The site considered here, on SsrA-binding protein from the Microgenomates group, poses a problem of mixed chemistry. Its strands and loops set charged and polar side chains beside small hydrophobic patches, and a helical minibinder of 94 residues has to accommodate both. All structures and binding changes described below are computational predictions, and none has been confirmed by measurement.

Target sequence: MKLVNDKAKFNYELGERIEAGIVLIGPEVKSAKLGQVDMSNAHVRTQNSKFKGQSELWVVGMQIFPYKHADNTKYDPQRSRKLLLSQKEILAILNQMKQSRRMLVPTAMYTKEGLIKLEIAMARGKKKYEKRESIKKRDAERESRRV

Starting binder sequence: SKEEEAVAAYEEIGQKELTEAFREALKKVSNAELHQALSTAEVVVVFVENEQEEHGLKFIEEQIKKFKDASPAFQKILRLIRKAIEEAIEEKKQ

Folding the sequences together gives this model.
């Protein structure tokens, strides 16, 4: 099983990729293996705990659809989910994000040795392209409004 | 609670003057809509935290179109999120 986040590839300039584990419940693993996941709006949020001095990475905006044969009465398909990485890996990622002024987005989900893995990537919004596209739209709008 | 988490996320976007309107709209949505509201607000927070507010605005505008047939309360929630990120954009220009 491999699911690709096509929207992320269109919306972002993608850099370095990192493989992470992801904390799922049993029914979510089954849904994911059936491809019943929507990552199109998924992003990675950092969570800093001043109390413990530790950082965590969480995926938000990802939907894992309810598994048909599970009790789904209290299931939140869009719950945030913790990523499994060592603290050393998390600190390196946070430093890279700060130095490059990039955020993290999920790019793929797949099985590896029976476990669900999430590929995340350093991502930058297409500022130069979007800036030029915004200028083009503004200029075109001004011309269409010449009346 | 999910309601309180959604309100906290809304305030992290930067708008506090409309928090009570946001809270009142949340009381009127279904549980599924509450989950979606929280998830949507959390994504917008990521954009604001990473100084990508214009991408966040595009995101929320896409969500407004996607949910054009949703409940009036949920549509109001999305418009309140858009307004919060619009204010964040305007404050950066000052």
């Amino acid at each position: 099983m491999k699911l690709v986040n096509d929207k992320a590839k269109f919306n972002y300039e993608l850099g370095e990729r990192i493989e992470a584990g992801i904390v799922l419940i049993g029914p979510e693993v089954k849904s994911a293996k059936l491809g019943q996941v929507d990552m199109s709006n998924a992003h990675v949020r950092t969570q800093n705990s001043k109390f413990k001095g530790q950082s965590e990475l969480w995926v938000v905006g990802m939907q894992i659809f309810p598994y048909k044969h599970a009790d789904n009465t209290k299931y939140d398909p869009q719950r945030s989910r913790k990523l499994l990485l060592s603290q050393k890996e998390i600190l390196a990622i946070l430093n890279q994000m700060k130095q490059s002024r990039r955020m993290l987005v999920p790019t793929a989900m797949y099985t590896k040795e029976g476990l669900i893995k999430l590929e995340i990537a350093m991502a930058r919004g297409k500022k130069k392209y979007e800036k030029r596209e915004s200028i083009k739209k503004r200029d075109a709008e001004r011309e269409s409004r010449r009346v | 609670s999910k309601e309180e988490e959604a309100v906290a996320a809304y305030e992290e976007i930067g708008q506090k003057e409309l928090t009570e309107a946001f809270r009142e709209a949340l009381k009127k949505v279904s549980n599924a809509e509450l989950h979606q509201a929280l998830s949507t607000a959390e994504v917008v927070v990521v954009f604001v935290e990473n100084e990508q507010e214009e991408h966040g605005l595009k995101f929320i505008e896409e969500q407004i179109k996607k949910f054009k047939d949703a409940s009036p309360a949920f549509q109001k929630i999305l418009r309140l999120i858009r307004k919060a990120i619009e204010e964040a954009i305007e404050e950066k220009k000052q």

The binder meets the site mainly through helix 3, with further contacts from helices 1 and 4. Each variant is built on, and compared with, the best design so far, termed the baseline.

## Variant 1: Glu62Arg

With Glu62Arg, the binder is predicted to underperform the baseline. Glu62, in helix 4, forms a salt bridge with target Lys7, whereas arginine finds no lasting partner. The edit places a positive charge near a positive target residue, so repulsion is a plausible cause. A new hydrogen bond from binder His35 to target Asp76 does not compensate, and the edit is dropped.

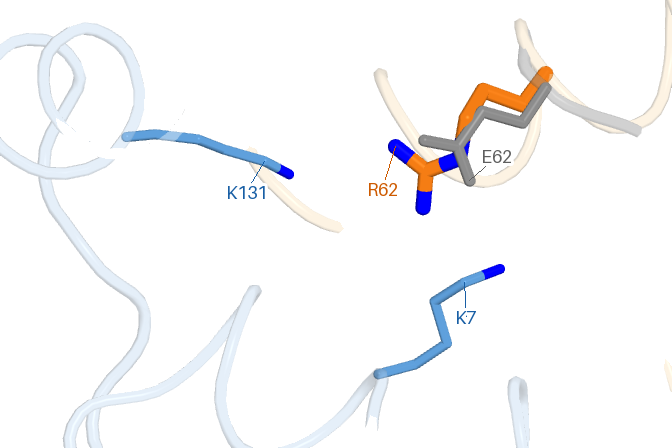
Glu62Arg with target Lys7 and Lys131; in the close-ups, the old side chain is gray, the new one orange and target residues blue. Each close-up shows one of several predicted models, with close polar atoms joined by dashes; the discussion ignores those that don't recur across predictions.

## Variant 2: Asn50Leu

The predicted effect of Asn50Leu on binding is strongly unfavorable. Asn50, in helix 3, rests against target Met103, and with leucine the binder can no longer be placed reliably on the target. Although leucine might seem a natural partner for methionine, the position may need a compact polar side chain. Asn50 stays.

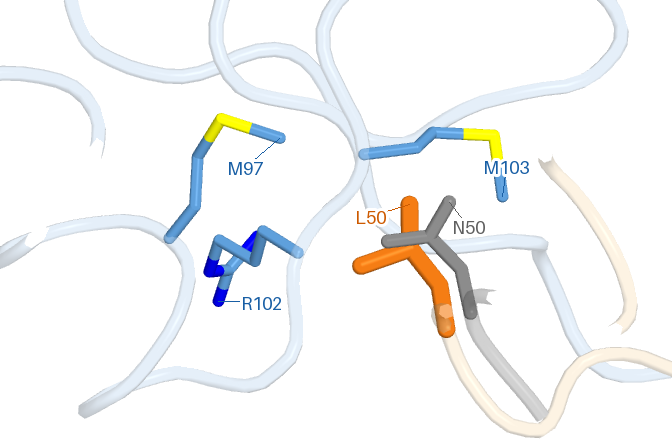
Asn50Leu with target Met97, Arg102 and Met103.

## Variant 3: Gln36Ile

When Gln36Ile is introduced, modelled binding is essentially unchanged. Gln36, in helix 3, hydrogen-bonds to Gln78 in a target loop. Isoleucine cannot make that bond and only grazes Gln78, which suggests that the bond contributes little. The baseline keeps Gln36.

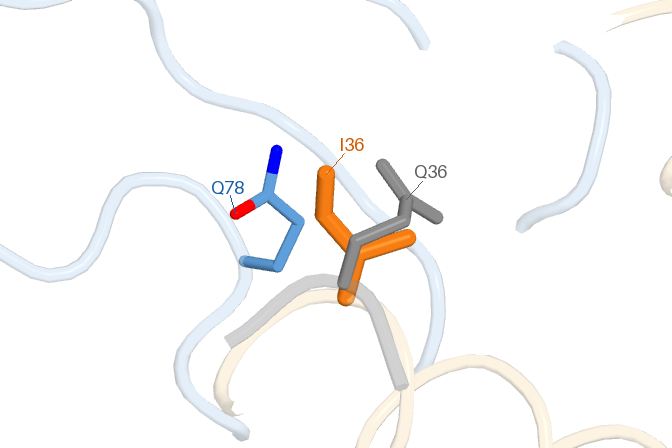
Gln36Ile with target Gln78.

## Variant 4: Gln36Pro

The Gln36Pro binder is predicted to fall short of the baseline. Proline also loses the hydrogen bond and makes only marginal contact with target Gln78, while binder His35 gains a hydrogen bond to target Asp76. Since isoleucine gives up the same bond without penalty, the likelier cause is the backbone: proline lacks an amide hydrogen and may distort helix 3. The edit is not kept.

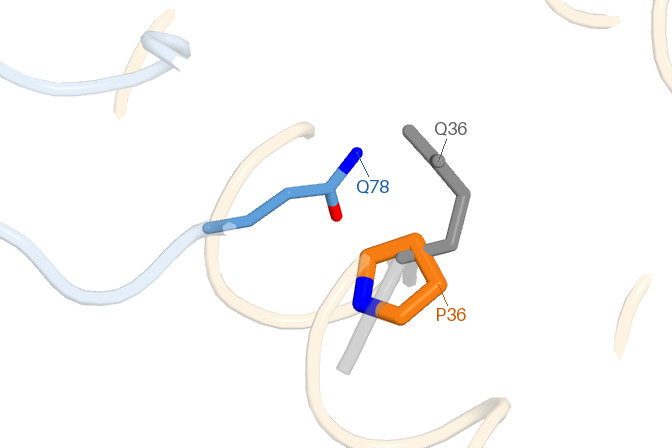
Gln36Pro with target Gln78.

## Variant 5: Val45Glu

Val45Glu is computed to be highly unfavorable. Binder Val45, in helix 3, makes only slight contact with target Arg45. Glutamate could in principle pair with that arginine, yet the variant yields no dependable model of the complex. The contacts do not explain this, though valine may help pack the binder's own helices. Val45 is retained.

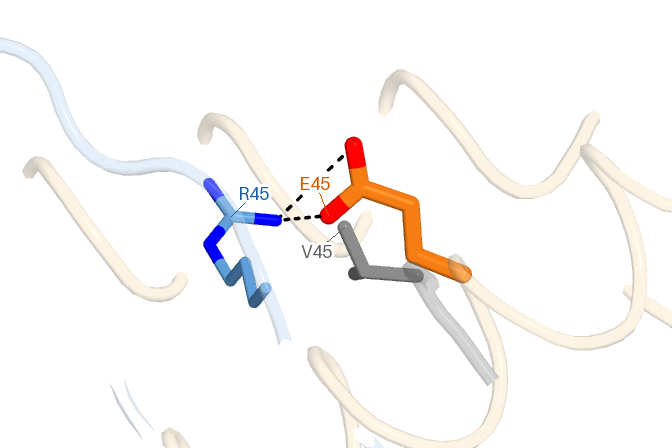
Binder Val45Glu with target Arg45.

## Variant 6: Phe47Tyr and Gln52Ala

When Phe47Tyr and Gln52Ala are introduced together, predicted binding is greatly weakened. Phe47, in helix 3, packs against target His43 and Met103, and Gln52, in the following loop, lightly brushes target Met103 and Gly125. After the edits, the binding mode is uncertain. The tyrosine hydroxyl may fit poorly in a snug contact, or alanine may remove useful support from the loop. These effects cannot be separated, and both edits are discarded.

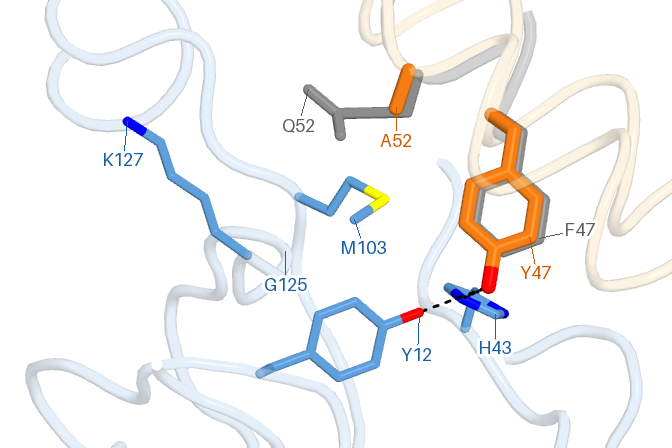
Phe47Tyr and Gln52Ala with target Tyr12, His43, Met103, Gly125 and Lys127.

## Variant 7: Glu62Asp

With Glu62Asp, the binder is expected to perform like the baseline. Aspartate keeps the negative charge but, being shorter, loses the salt bridge to target Lys7. The bridge thus appears dispensable, and the penalty for arginine in variant 1 more likely reflects its charge or bulk. Glu62 remains.

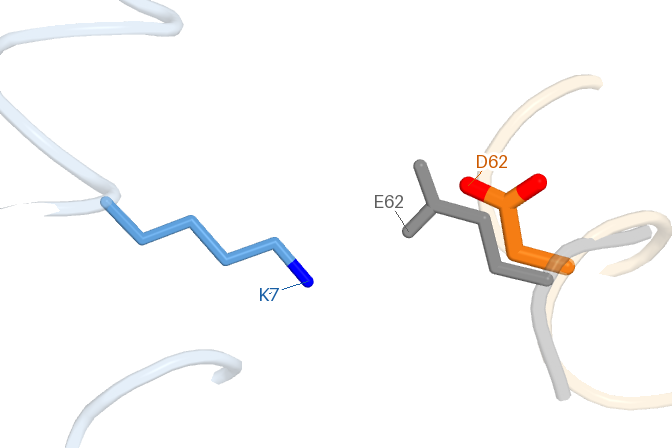
Glu62Asp with target Lys7.

## Variant 8: His35Asn

The predicted effect of His35Asn is favorable. Both residues lie against Asp76 in a target loop, so this helix 3 position keeps its partner and the contacts offer no clear explanation. A smaller polar amide may simply sit more comfortably beside the carboxylate than an imidazole ring does. This variant becomes the baseline.

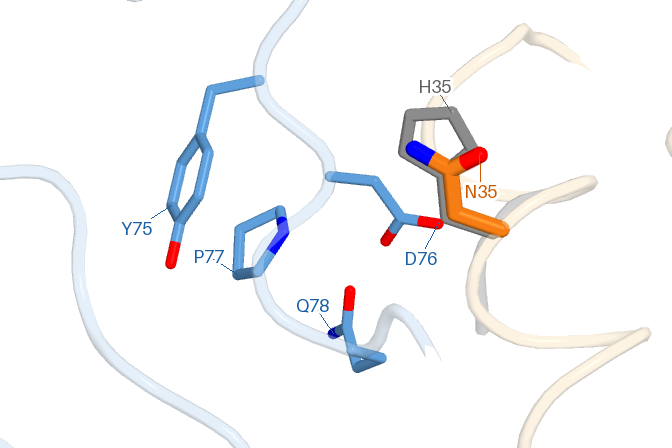
His35Asn with target Tyr75, Asp76, Pro77 and Gln78.

## Variant 9: Ser39Ile and Glu42Gln

Introducing Ser39Ile and Glu42Gln into helix 3 sharply weakens modelled binding. In the baseline, Ser39 lies against target Gln78, while Glu42 packs against target Val60 and forms a salt bridge with target Arg45. The variant has no well-defined position on the target. Isoleucine may crowd a space suited to serine, and glutamine removes the charge that pairs with Arg45, but neither edit is tested alone. Neither is carried forward.

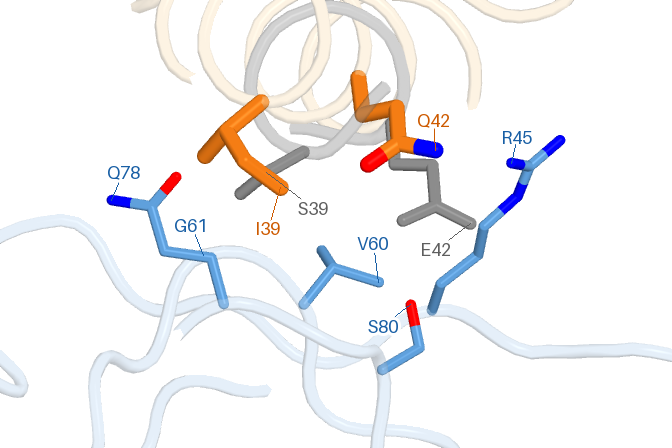
Ser39Ile and Glu42Gln with target Arg45, Val60, Gly61, Gln78 and Ser80.

## Variant 10: Asn31Gln and Lys58Pro

With Asn31Gln and Lys58Pro, the binder is predicted to outperform the baseline. Neither position 31, in helix 3, nor position 58, in helix 4, makes persistent contact with the target before or after the edits. The gains appear elsewhere: binder Val43 now packs against target His43, binder Val46 reaches target Val44, and binder Glu49 hydrogen-bonds to the backbone of target Thr46.

A small structural adjustment may seat helix 3 more closely on this target strand, and removing a lysine could also help near a basic surface. Neither edit can be credited individually. Both join His35Asn in the new baseline.

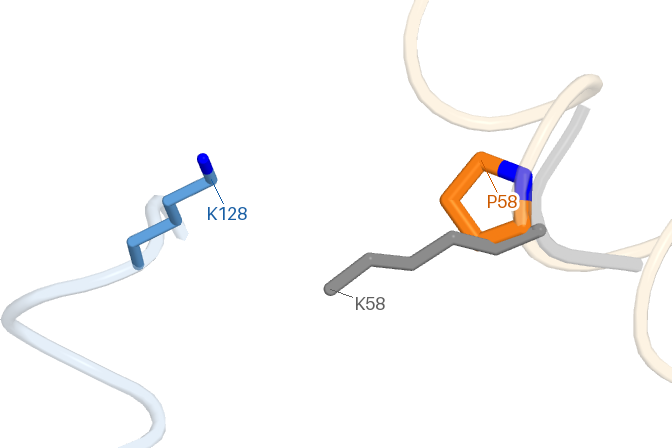
Lys58Pro with target Lys128.

## Variant 11: Glu12Asp

Glu12Asp has essentially no computed effect on binding. The shorter acid at this helix 1 position preserves the salt bridge with target Arg45. Around it, binder Glu49 takes over from Glu42 in pairing with Arg45 and releases the backbone of target Thr46, while binder Lys2 loses its packing against target Asp76. The acids around Arg45 seem able to substitute for one another. The baseline is unchanged.

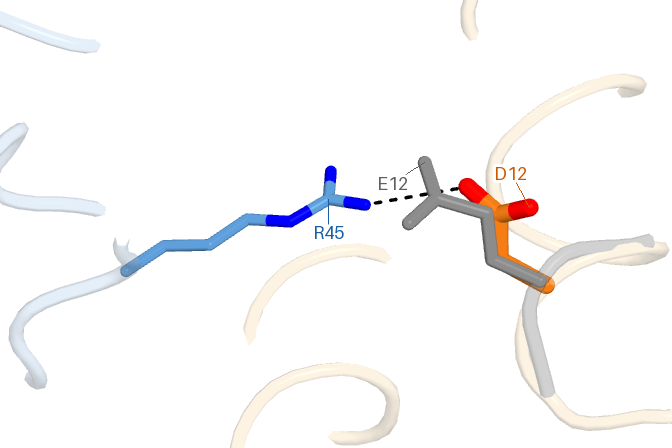
Glu12Asp with target Arg45.

## Variant 12: Asn35Leu

When Asn35Leu is introduced, predicted binding is weakened. Leucine still lies against target Asp76, but binder Lys2 no longer packs there, and a new hydrogen bond from binder Ser39 to target Gln78 does not make up the difference. Asparagine now compares favorably with both histidine and leucine, suggesting that a small polar group best suits this charged neighbor. Asn35 stays.

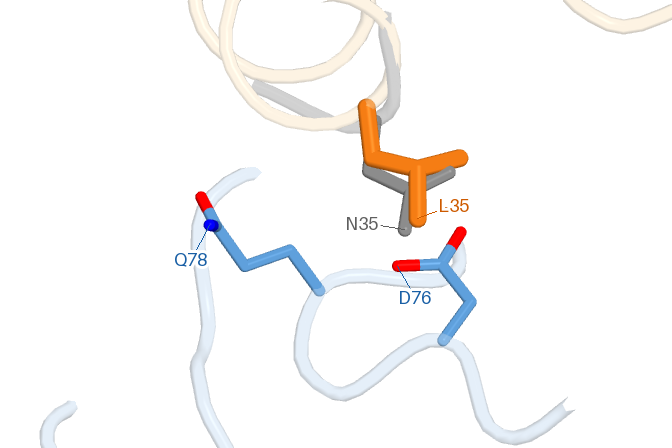
Asn35Leu with target Asp76 and Gln78.

## Variant 13: Phe47Val and Glu49Met

The binder carrying Phe47Val and Glu49Met is predicted to perform far below the baseline. Valine keeps the contact with target His43 but does not reach Met103, and methionine loses the hydrogen bond that Glu49 makes to the backbone of target Thr46. The binder shifts on the target, and its Val46 leaves target Val44. In helix 4, His55 picks up target Asn11 and Tyr12, and Glu62 hydrogen-bonds to target Asn41.

The Thr46 bond is also lost in variant 11 at no evident cost, which points toward the missing aromatic ring, although the paired edits leave this unproven. Both are dropped.

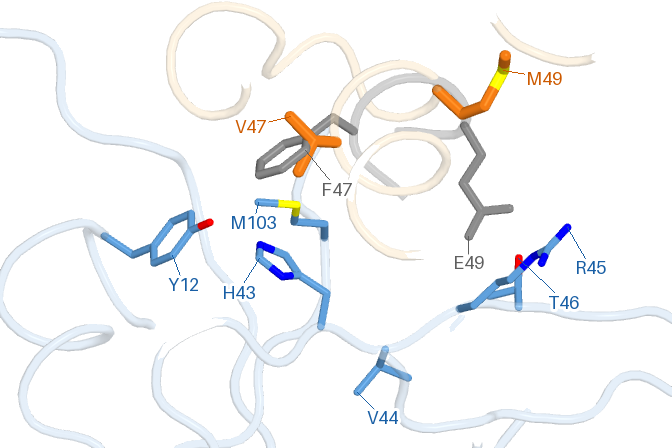
Phe47Val and Glu49Met with target Tyr12, His43, Val44, Arg45, Thr46 and Met103.

## Variant 14: Glu42His and Asn50Asp

Together, Glu42His and Asn50Asp are predicted to be neutral. Histidine maintains the packing against target Val60 but loses the salt bridge to target Arg45. Binder Glu49 again pairs with that arginine, giving up the backbone of target Thr46. Aspartate, close to asparagine in size and shape, still rests on target Met103.

Unless the edits offset each other, position 50 accepts another small polar residue and the charge at position 42 is not essential. That would make Ser39Ile the stronger suspect in variant 9. Neither edit is adopted.

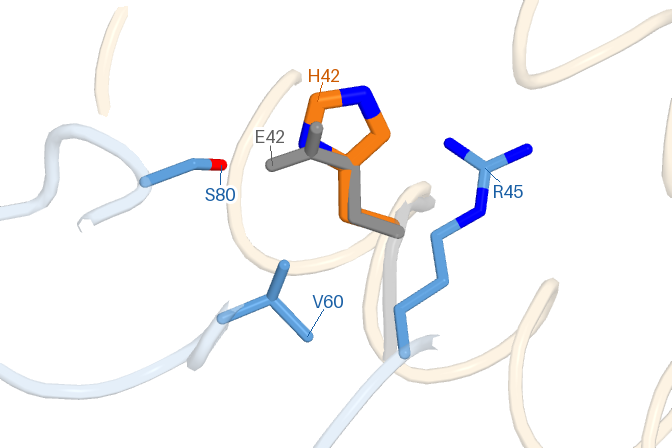
Glu42His with target Arg45, Val60 and Ser80.

## Variant 15: Glu3Ile

Introducing Glu3Ile leaves expected binding about the same. Neither side chain at this helix 1 position engages the target consistently. The neighboring Lys2 loses its packing against target Asp76, apparently with little consequence. Glu3 is retained.

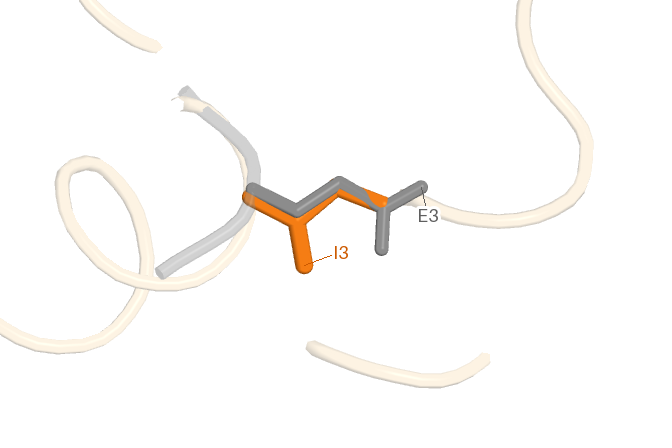
Close-up of Glu3Ile, with no target residue near enough to be drawn.

## Final design and site preferences

The best design is variant 10, which carries Asn31Gln, His35Asn and Lys58Pro. Its interface is modelled with confidence, and it is predicted to bind far better than the starting design.

Final binder sequence: SKEEEAVAAYEEIGQKELTEAFREALKKVSQAELNQALSTAEVVVVFVENEQEEHGLPFIEEQIKKFKDASPAFQKILRLIRKAIEEAIEEKKQ

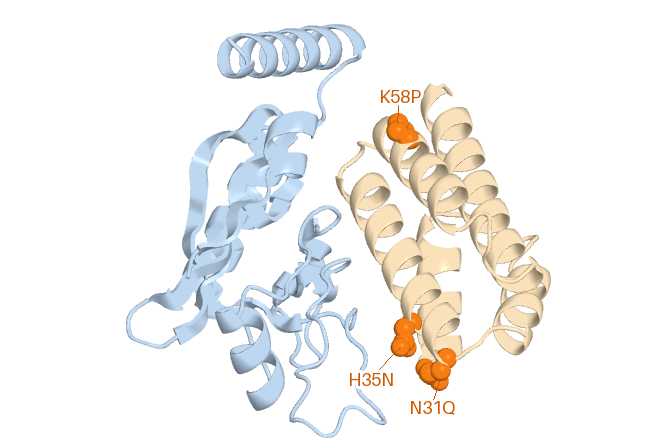
The final complex, with the target in pale blue, the binder in pale orange and side chains that differ from the start as orange spheres.

The predictions favor a hydrophobic center on helix 3. Binder Val43, Val46 and Phe47 cover the target's His43 to Arg45 strand, Val60 and Met103. Phenylalanine is the safest choice at position 47, although its replacements are tested only alongside other edits. Binder Gln52, His55 and Phe59 extend the interface to target Gly125 and Asn41.

Around this center, the predictions favor compact polar residues: asparagine at position 35 against target Asp76, asparagine or perhaps aspartate at position 50 against target Met103, and probably serine at position 39 against target Gln78. Acids at binder positions 12, 42 and 49 suit target Arg45, with some freedom in which ones pair with it. Either acid serves at position 62 near target Lys7, and position 36 tolerates the loss of its hydrogen bond.

The predictions disfavor leucine at binder positions 35 and 50, arginine at 62, glutamate at 45 and proline at 36. Proline at 58, by contrast, is part of the best design, and its joint gain with Gln31 suggests that positions without target contacts can still influence how the interface fits.